How does a small protein hold on to a surface where greasy side chains, polar groups and negative charges lie close together? That is the problem posed by our target, a DUF3303 domain-containing protein from Chloroflexota. Its largely helical site mixes leucines and prolines with acidic residues, and any polar group that a binder covers needs a substitute for the water it loses.

Here is the target: MLFHVTATHSADNCPGYNRELMPPMLEAIEGSSDLATELGIKVHFMVSAAPKHVSYILLETDDSSRIPLWANSFPYKQEFDINPVMHEEKMAAMAREMMAAQPS

And here is our starting minibinder, 89 residues long: SPRLAAEQTLKRSRKKIAASYDADDPESIANALKAAERLANSPVFNKLDDPEVVKRRDFALALLIVVRKYIRKGKPDPLKNYLKAVALA

The predicted pose of the binder on its target:
């Protein structure tokens, strides 16, 4: 199942403004894909809009309870907005099946 | 209050682990693992129907996972930096 995550942090919590947070954050980023795999999570993308203090992440897992464990492994305070999503092609296929099942 | 107990226990434990951790002392590294395990298994997180308690439990479990990772990889100095960072949160 596919999940979109928006990760936000305040400027006060940003590693870019807190030198002591940068080394552990770089280690966490470097190891994040391996940790995701160990937790049964596939990371499709993880991108940052650094001036806005936000990251956008697309994850795939069969156990959504693993997502907070992966997300909270980053060593600074963040808020996460986690939403189940699906590809538009899958949405269209489901809609066509529903239309075909209706008596017309 | 289960939310307050979970929050206070998480905060105190993170600070204590960071303060007692010595990357050059194998005993202190083993003690950090035991402390992370004790925190993750703490009964203060037993109210799993409360999202705020579950959130604090997830932080405790993530800490344990990361401590195990750094110990497994033989990286005691990066673990020191990680423990200091999470103690500030």
């Amino acid at each position: 199942m596919l999940f979109h995550v928006t990760a936000t942090h305040s400027a006060d919590n940003c590693p870019g403004y807190n030198r002591e947070l940068m080394p552990p954050m770089l280690e966490a980023i470097e190891g994040s894909s391996d940790l995701a795999t160990e937790l049964g999570i596939k990371v499709h993308f993880m991108v940052s809009a650094a001036p806005k203090h936000v990251s956008y992440i697309l994850l795939e897992t069969d156990d959504s309870s693993r997502i907070p464990l992966w997300a909270n492994s980053f060593p600074y305070k963040q808020e996460f907005d986690i939403n189940p999503v699906m590809h538009e092609e899958k949405m269209a296929a489901m809609a066509r099946e529903m239309m075909a099942a209706q008596p017309s | 209050s289960p939310r307050l107990a979970a929050e206070q226990t998480l905060k105190r434990s993170r600070k204590k682990i960071a303060a007692s951790y010595d990357a050059d002392d194998p005993e202190s590294i083993a003690n950090a693992l035991k402390a992370a395990e004790r925190l993750a298994n703490s009964p203060v997180f037993n109210k799993l129907d409360d999202p705020e308690v579950v959130k604090r439990r997830d932080f405790a479990l993530a800490l344990l996972i990361v401590v195990r990772k750094y110990i497994r990889k033989g990286k005691p100095d990066p673990l020191k930096n990680y423990l200091k960072a999470v103690a500030l949160a």

The structures and binding effects are all computed, not measured, and may be mistaken. The binder faces the target with helices 3 and 4, and each trial edits the best binder so far, which we call the reference.

## Trial 1: Y82I

We begin on helix 4, where Y82 lies against target S73 and P75 and hydrogen-bonds to the S73 backbone. Consider Y82I, which is predicted to worsen binding greatly. No reliable bound arrangement emerges. Isoleucine has neither the ring's reach nor its hydroxyl, and either loss could matter.

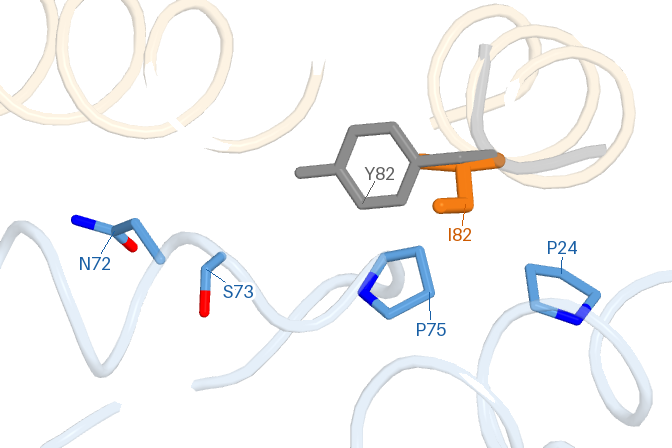
Y82I is laid onto the reference pose, with the old side chain gray, the new one orange, and target P24, N72, S73 and P75 blue. Only one of the repeated predictions is pictured each time, with dashes for its possible hydrogen bonds; the text goes by what most predictions agree on, which may be fewer bonds.

## Trial 2: D58Y and F59H

On helix 3, D58 touches target P68, and F59 touches target N72. Built from the reference, the D58Y/F59H variant is computed to be much the weaker binder. Its placement is uncertain. Tyrosine may crowd the interface, but we cannot separate the two edits.

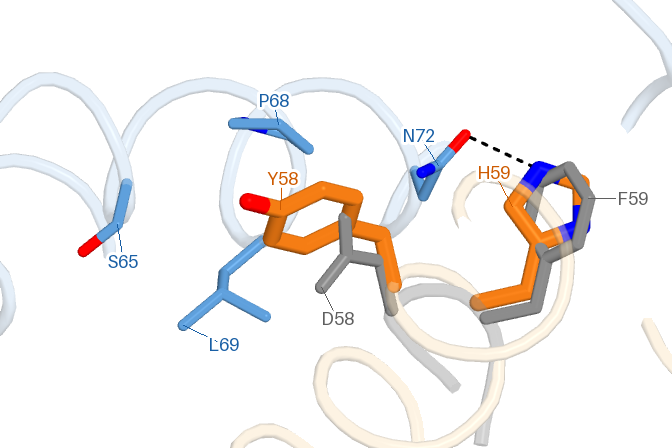
D58Y and F59H appear with target S65, P68, L69 and N72.

## Trial 3: A85I

The methyl group of A85, on helix 4, rests on target P24. For A85I, the prediction is a severe impairment. The binder finds no convincing seat, perhaps because a branched side chain needs more room than this spot allows.

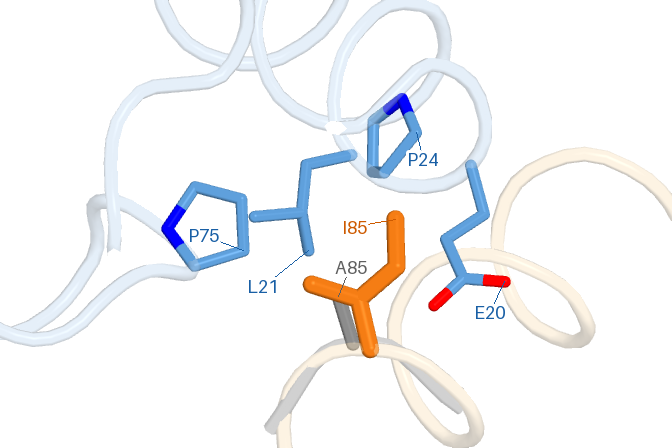
A85I is overlaid on the reference pose near target E20, L21, P24 and P75.

## Trial 4: A62K and Y82F

A62, on helix 3, sits against target L69 and N72, while Y82 meets target S73 and P75. Introduced together, A62K and Y82F are a major setback for predicted binding. We get no trustworthy contacts. Burying a long, charged lysine could be costly, as could removing the tyrosine hydroxyl.

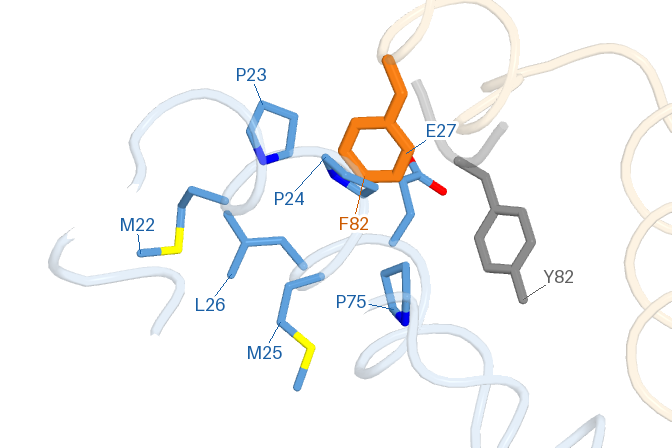
Y82F is set on the reference pose beside target P23, P24, E27 and P75.

## Trial 5: A89Q

The binder's terminal residue, A89, only grazes target K77. Consider A89Q, which is expected to improve binding. Glutamine lies along target Y76 and K77 and hydrogen-bonds to the target backbone at P75, so its length and polar tip probably help it engage this loop. Elsewhere, binder Y70 gains contact with target E27. We carry A89Q forward.

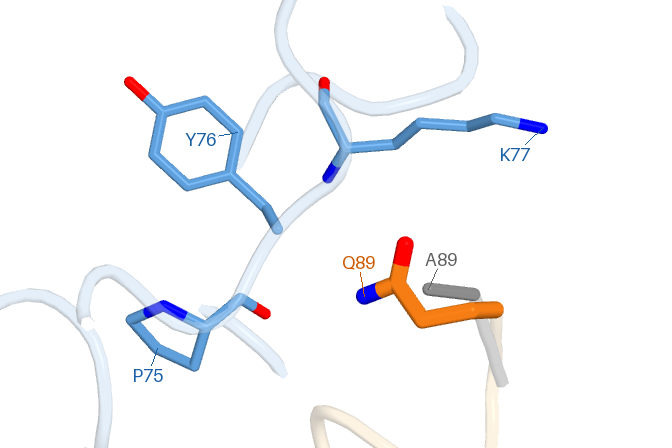
A89Q is shown with target P75, Y76 and K77.

## Trial 6: D58K and R72Y

On helix 3, D58 now touches target P68 and L69, and R72 forms a salt bridge with target E38. The D58K/R72Y variant is modelled as far weaker than the reference. It has no dependable pose. Tyrosine cannot keep that salt bridge, though reversing the charge at binder position 58 may also contribute.

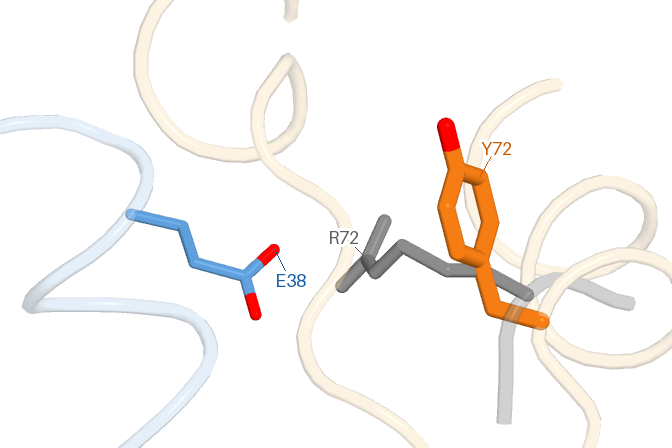
R72Y is superimposed on the reference pose beside target E38.

## Trial 7: N81D

N81, on helix 4, leans on target P24. The forecast for N81D is a probable wash. Aspartate keeps the contact, which suggests that the shared shape matters more here than the charge. The reference retains N81.

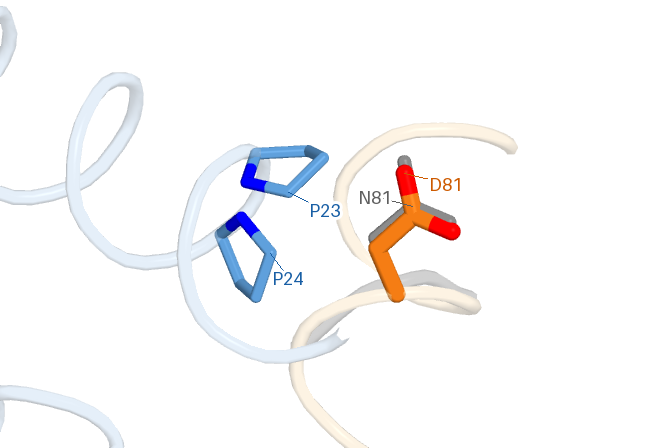
N81D appears beside target P23 and P24.

## Trial 8: Y82F

In the current reference, Y82 rests against target P75. Introduced alone, Y82F is a large setback for computed binding. The complex becomes uncertain although only a hydroxyl is gone. The hydrogen bond to target S73 seen in the starting design is a tempting explanation, but this reference does not show it, so the reason remains tentative.

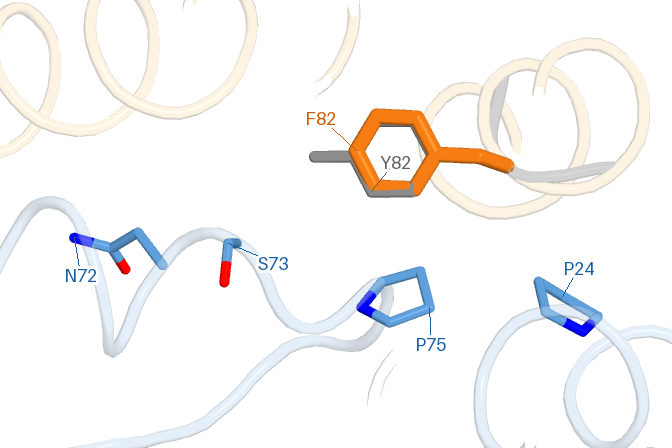
Y82F is placed on the reference pose among target P24, N72, S73 and P75.

## Trial 9: V66N and Y70F

Along helix 3, V66 contacts target S73, and Y70 contacts target E27. Consider V66N with Y70F, a pair predicted to weaken binding sharply. No clear binding geometry remains. Asparagine may be too polar for the valine's place, or the tyrosine hydroxyl may be useful near the glutamate.

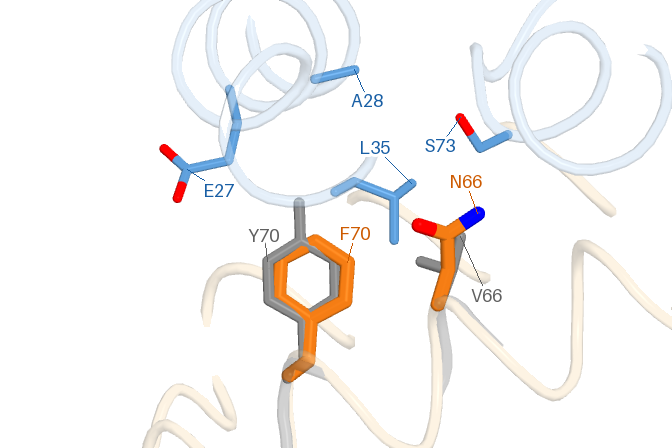
V66N and Y70F are laid onto the reference pose with target E27, A28, L35 and S73.

## Trial 10: F59T and Q89F

F59 meets target N72, while Q89 touches target Y76 and K77 and bonds to the P75 backbone. With F59T and Q89F, we have a much weaker predicted binder. Where it would sit is unclear. Phenylalanine cannot reproduce glutamine's side-chain hydrogen bond, and threonine is a poor helix former, so either edit may be responsible.

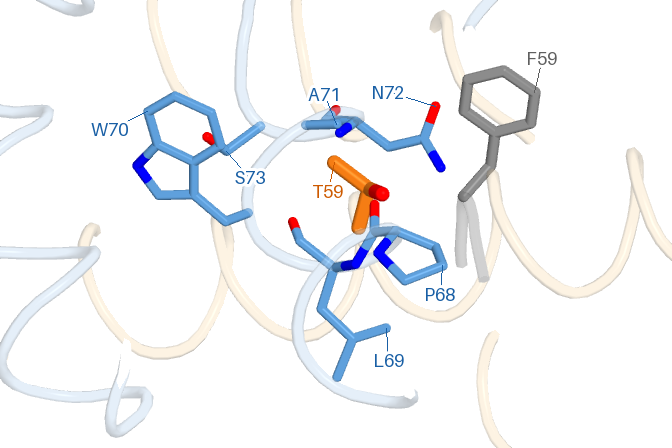
F59T is overlaid on the reference pose near target P68, L69, N72 and S73.

## Trial 11: Y21L and S28T

Neither Y21, in a binder loop, nor S28, on helix 2, touches the target consistently. For Y21L with S28T, the calculation points to a steep loss of binding. The variant cannot be placed with confidence. Interface contacts do not explain this, though the binder's own fold may be disturbed.

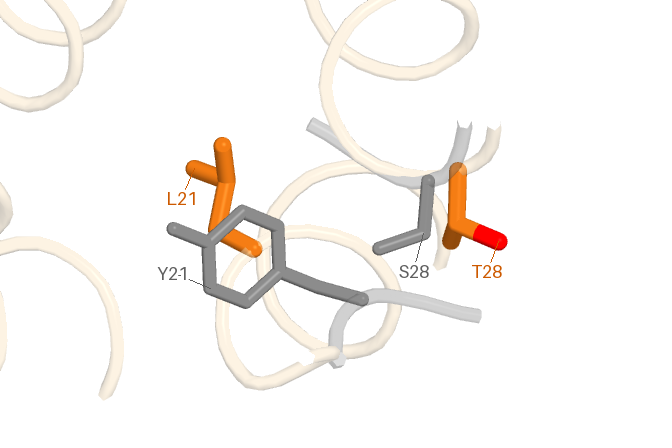
Y21L and S28T are shown on the reference pose, with no target residue close enough to draw.

## Trial 12: L61K and A62L

On helix 3, L61 and A62 both touch target L69, and A62 also meets target N72. Together, L61K and A62L are a heavy blow to expected binding. No credible complex results. Both trials that enlarge A62 fare badly, suggesting tight space, but neither tests that position alone.

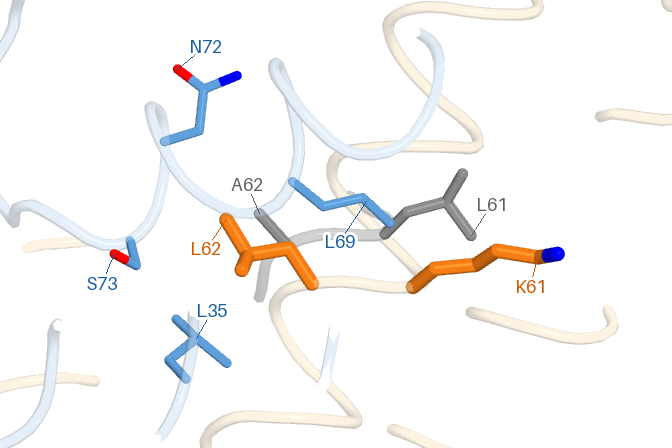
L61K and A62L appear with target L35, L69, N72 and S73.

## Trial 13: L61R

Stay with L61 and its contact with target L69. Consider L61R, which is predicted to leave binding about the same. Arginine still touches that leucine, probably through its hydrocarbon stem. This tolerance of a positive charge shifts suspicion toward A62L in the previous trial. We keep L61.

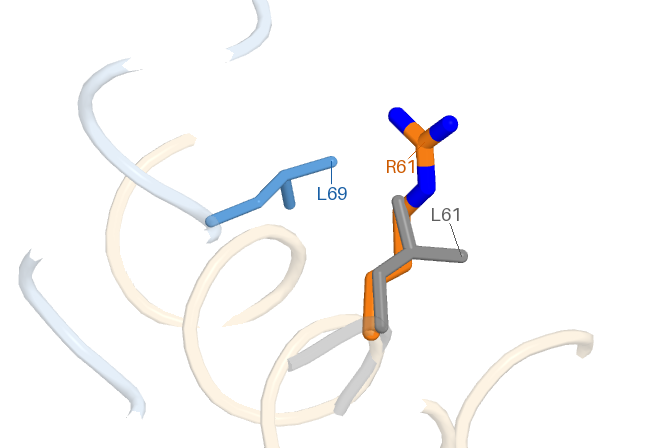
L61R is drawn beside target L69.

## Trial 14: F59Y and K73R

F59 rests on target N72, and K73, farther along helix 3, just brushes target E38. The F59Y/K73R variant is computed to be the weaker binder. Yet Y59 keeps its contact, and R73 forms salt bridges with target D34 and E38. The contacts do not account for the loss, a reminder that added salt bridges guarantee nothing.

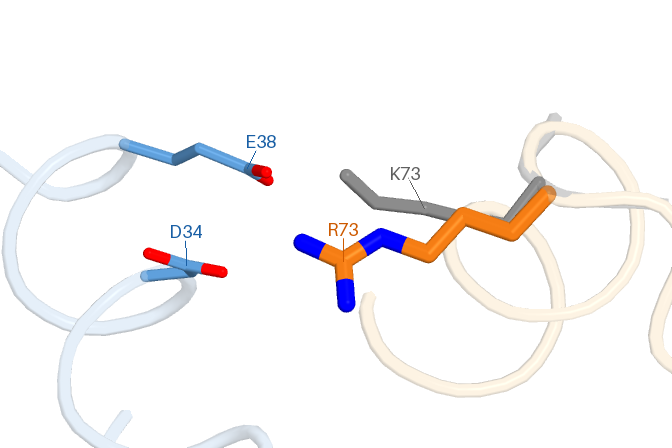
K73R is shown with target D34 and E38.

## Trial 15: K69R and P78A

K69, on helix 3, scarcely reaches target G31 and L35, while P78, on helix 4, touches target E27. For K69R with P78A, the prediction is a large improvement. R69 hydrogen-bonds to the backbone of target G31, lies against L35 and forms a salt bridge with E38. Binder A78 keeps the contact with target E27.

Arginine's broad, charged head can serve several partners at once, and replacing proline may steady helix 4. We cannot divide the credit, and both edits enter the reference.

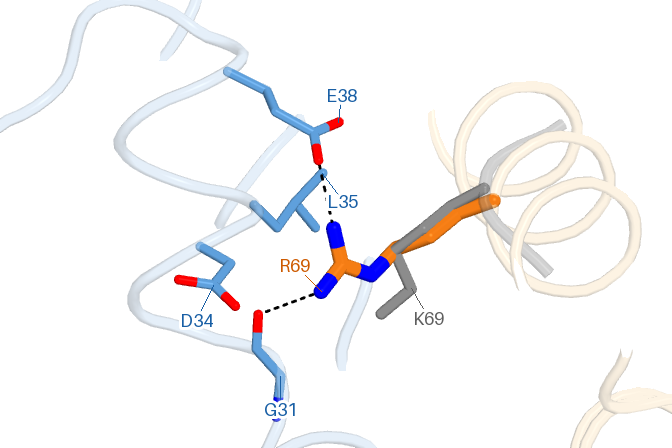
K69R appears among target G31, D34, L35 and E38.

## Trial 16: A85F

We return to A85, still resting on target P24. Introduced into this binder, A85F is a serious setback for modelled binding. The ring reaches target E20, L21 and P24, but binder Y82 loses both its packing and its hydrogen bond at target S73. Extra bulk probably pushes helix 4 out of position, which would also fit A85I.

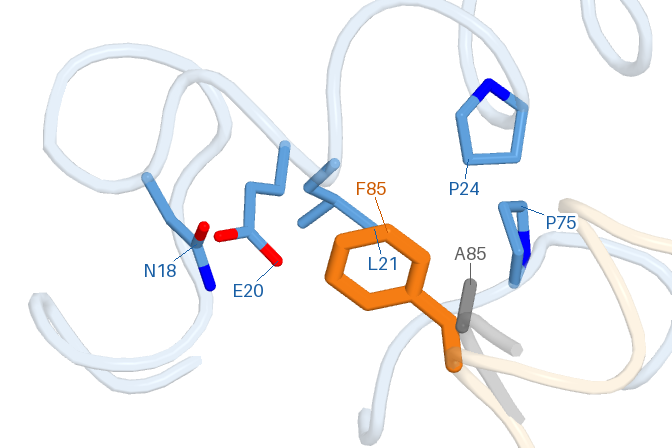
A85F is drawn with target N18, E20, L21, P24 and P75.

## Trial 17: Q89D

Q89 currently lies along target Y76 and K77. Consider Q89D, which is expected to make little difference to binding. D89 makes a backbone hydrogen bond with target K77, and binder L88 picks up target L21, while binder Y82 loses its packing against target S73. These changes may simply cancel. Q89 stays.

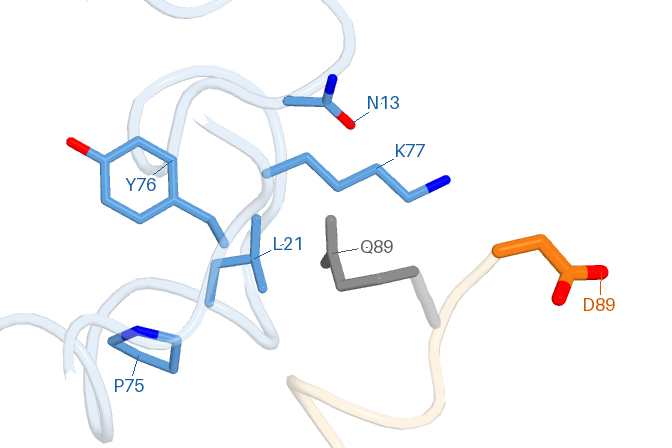
Q89D appears with target N13, L21, P75, Y76 and K77.

## Trial 18: E52S and K75L

E52, on helix 3, has no lasting target contact, whereas K75, in the following loop, forms a salt bridge with target E27. The E52S/K75L variant is predicted to bind far more weakly. Its position is unresolved. Losing the charge pair is a plausible cause, although E52S could also matter.

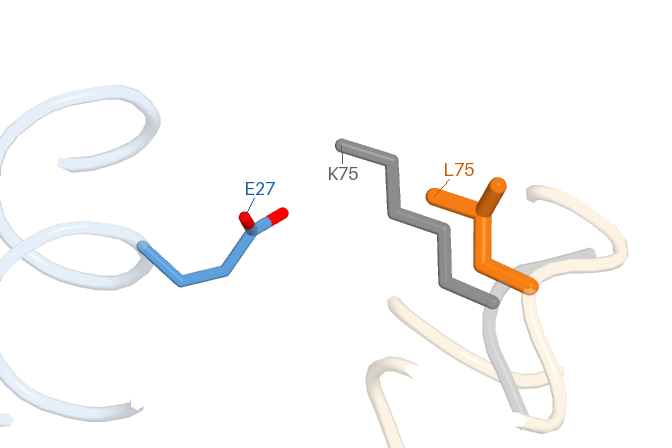
K75L is laid onto the reference pose beside target E27.

## Trial 19: D58N and F59Q

D58 touches target P68 and L69, and F59 touches target N72. For D58N with F59Q, the forecast is a probable improvement. Both new residues keep the same partners, so the contacts alone give no reason. A neutral amide may be easier than aspartate to bury beside proline and leucine, and glutamine may suit the polar asparagine. We keep both edits.

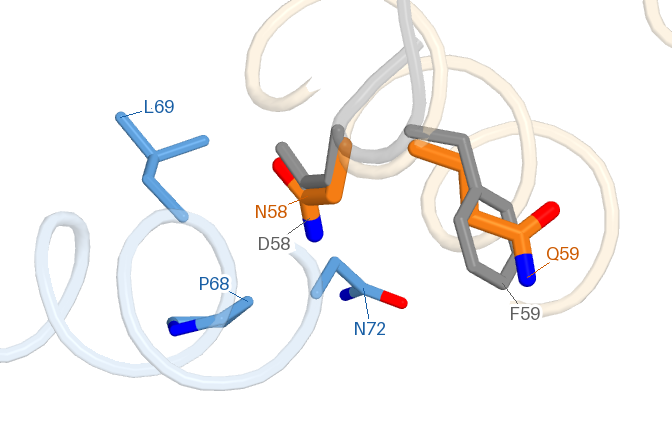
D58N and F59Q are shown with target P68, L69 and N72.

## What this target wants

The best design combines D58N, F59Q, K69R, P78A and A89Q, and its predicted binding is far better than that of the start.

Here is its sequence: SPRLAAEQTLKRSRKKIAASYDADDPESIANALKAAERLANSPVFNKLDDPEVVKRRNQALALLIVVRRYIRKGKPDALKNYLKAVALQ

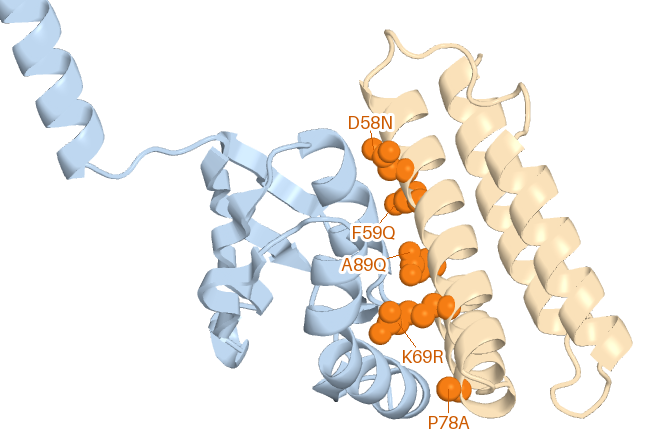
The final complex shows the target in pale blue and the binder in pale orange, with side chains that differ from the start as orange spheres.

On binder helix 3, the predictions favor the neutral amides N58 and Q59 as a pair, followed by nonpolar L61, A62, I65 and V66 against target L69, N72 and S73. They favor positive charges opposite the acidic residues, with binder R69 and R72 at target E38, K75 at target E27, and K55 at target E79. Binder K55 and I65 remain untested.

On helix 4 and the tail, they favor A78, tested only alongside R69, a tyrosine with its hydroxyl at 82, a small alanine at 85, and a polar glutamine or aspartate at 89. There is some freedom at binder position 61, which accepts arginine, and at 81, which accepts aspartate.

The clearest predicted penalties come from replacing binder Y82 or enlarging A85. The paired edits also suggest caution about enlarging A62, making V66 polar, removing the salt bridges, or assuming that residues away from the interface are free to change.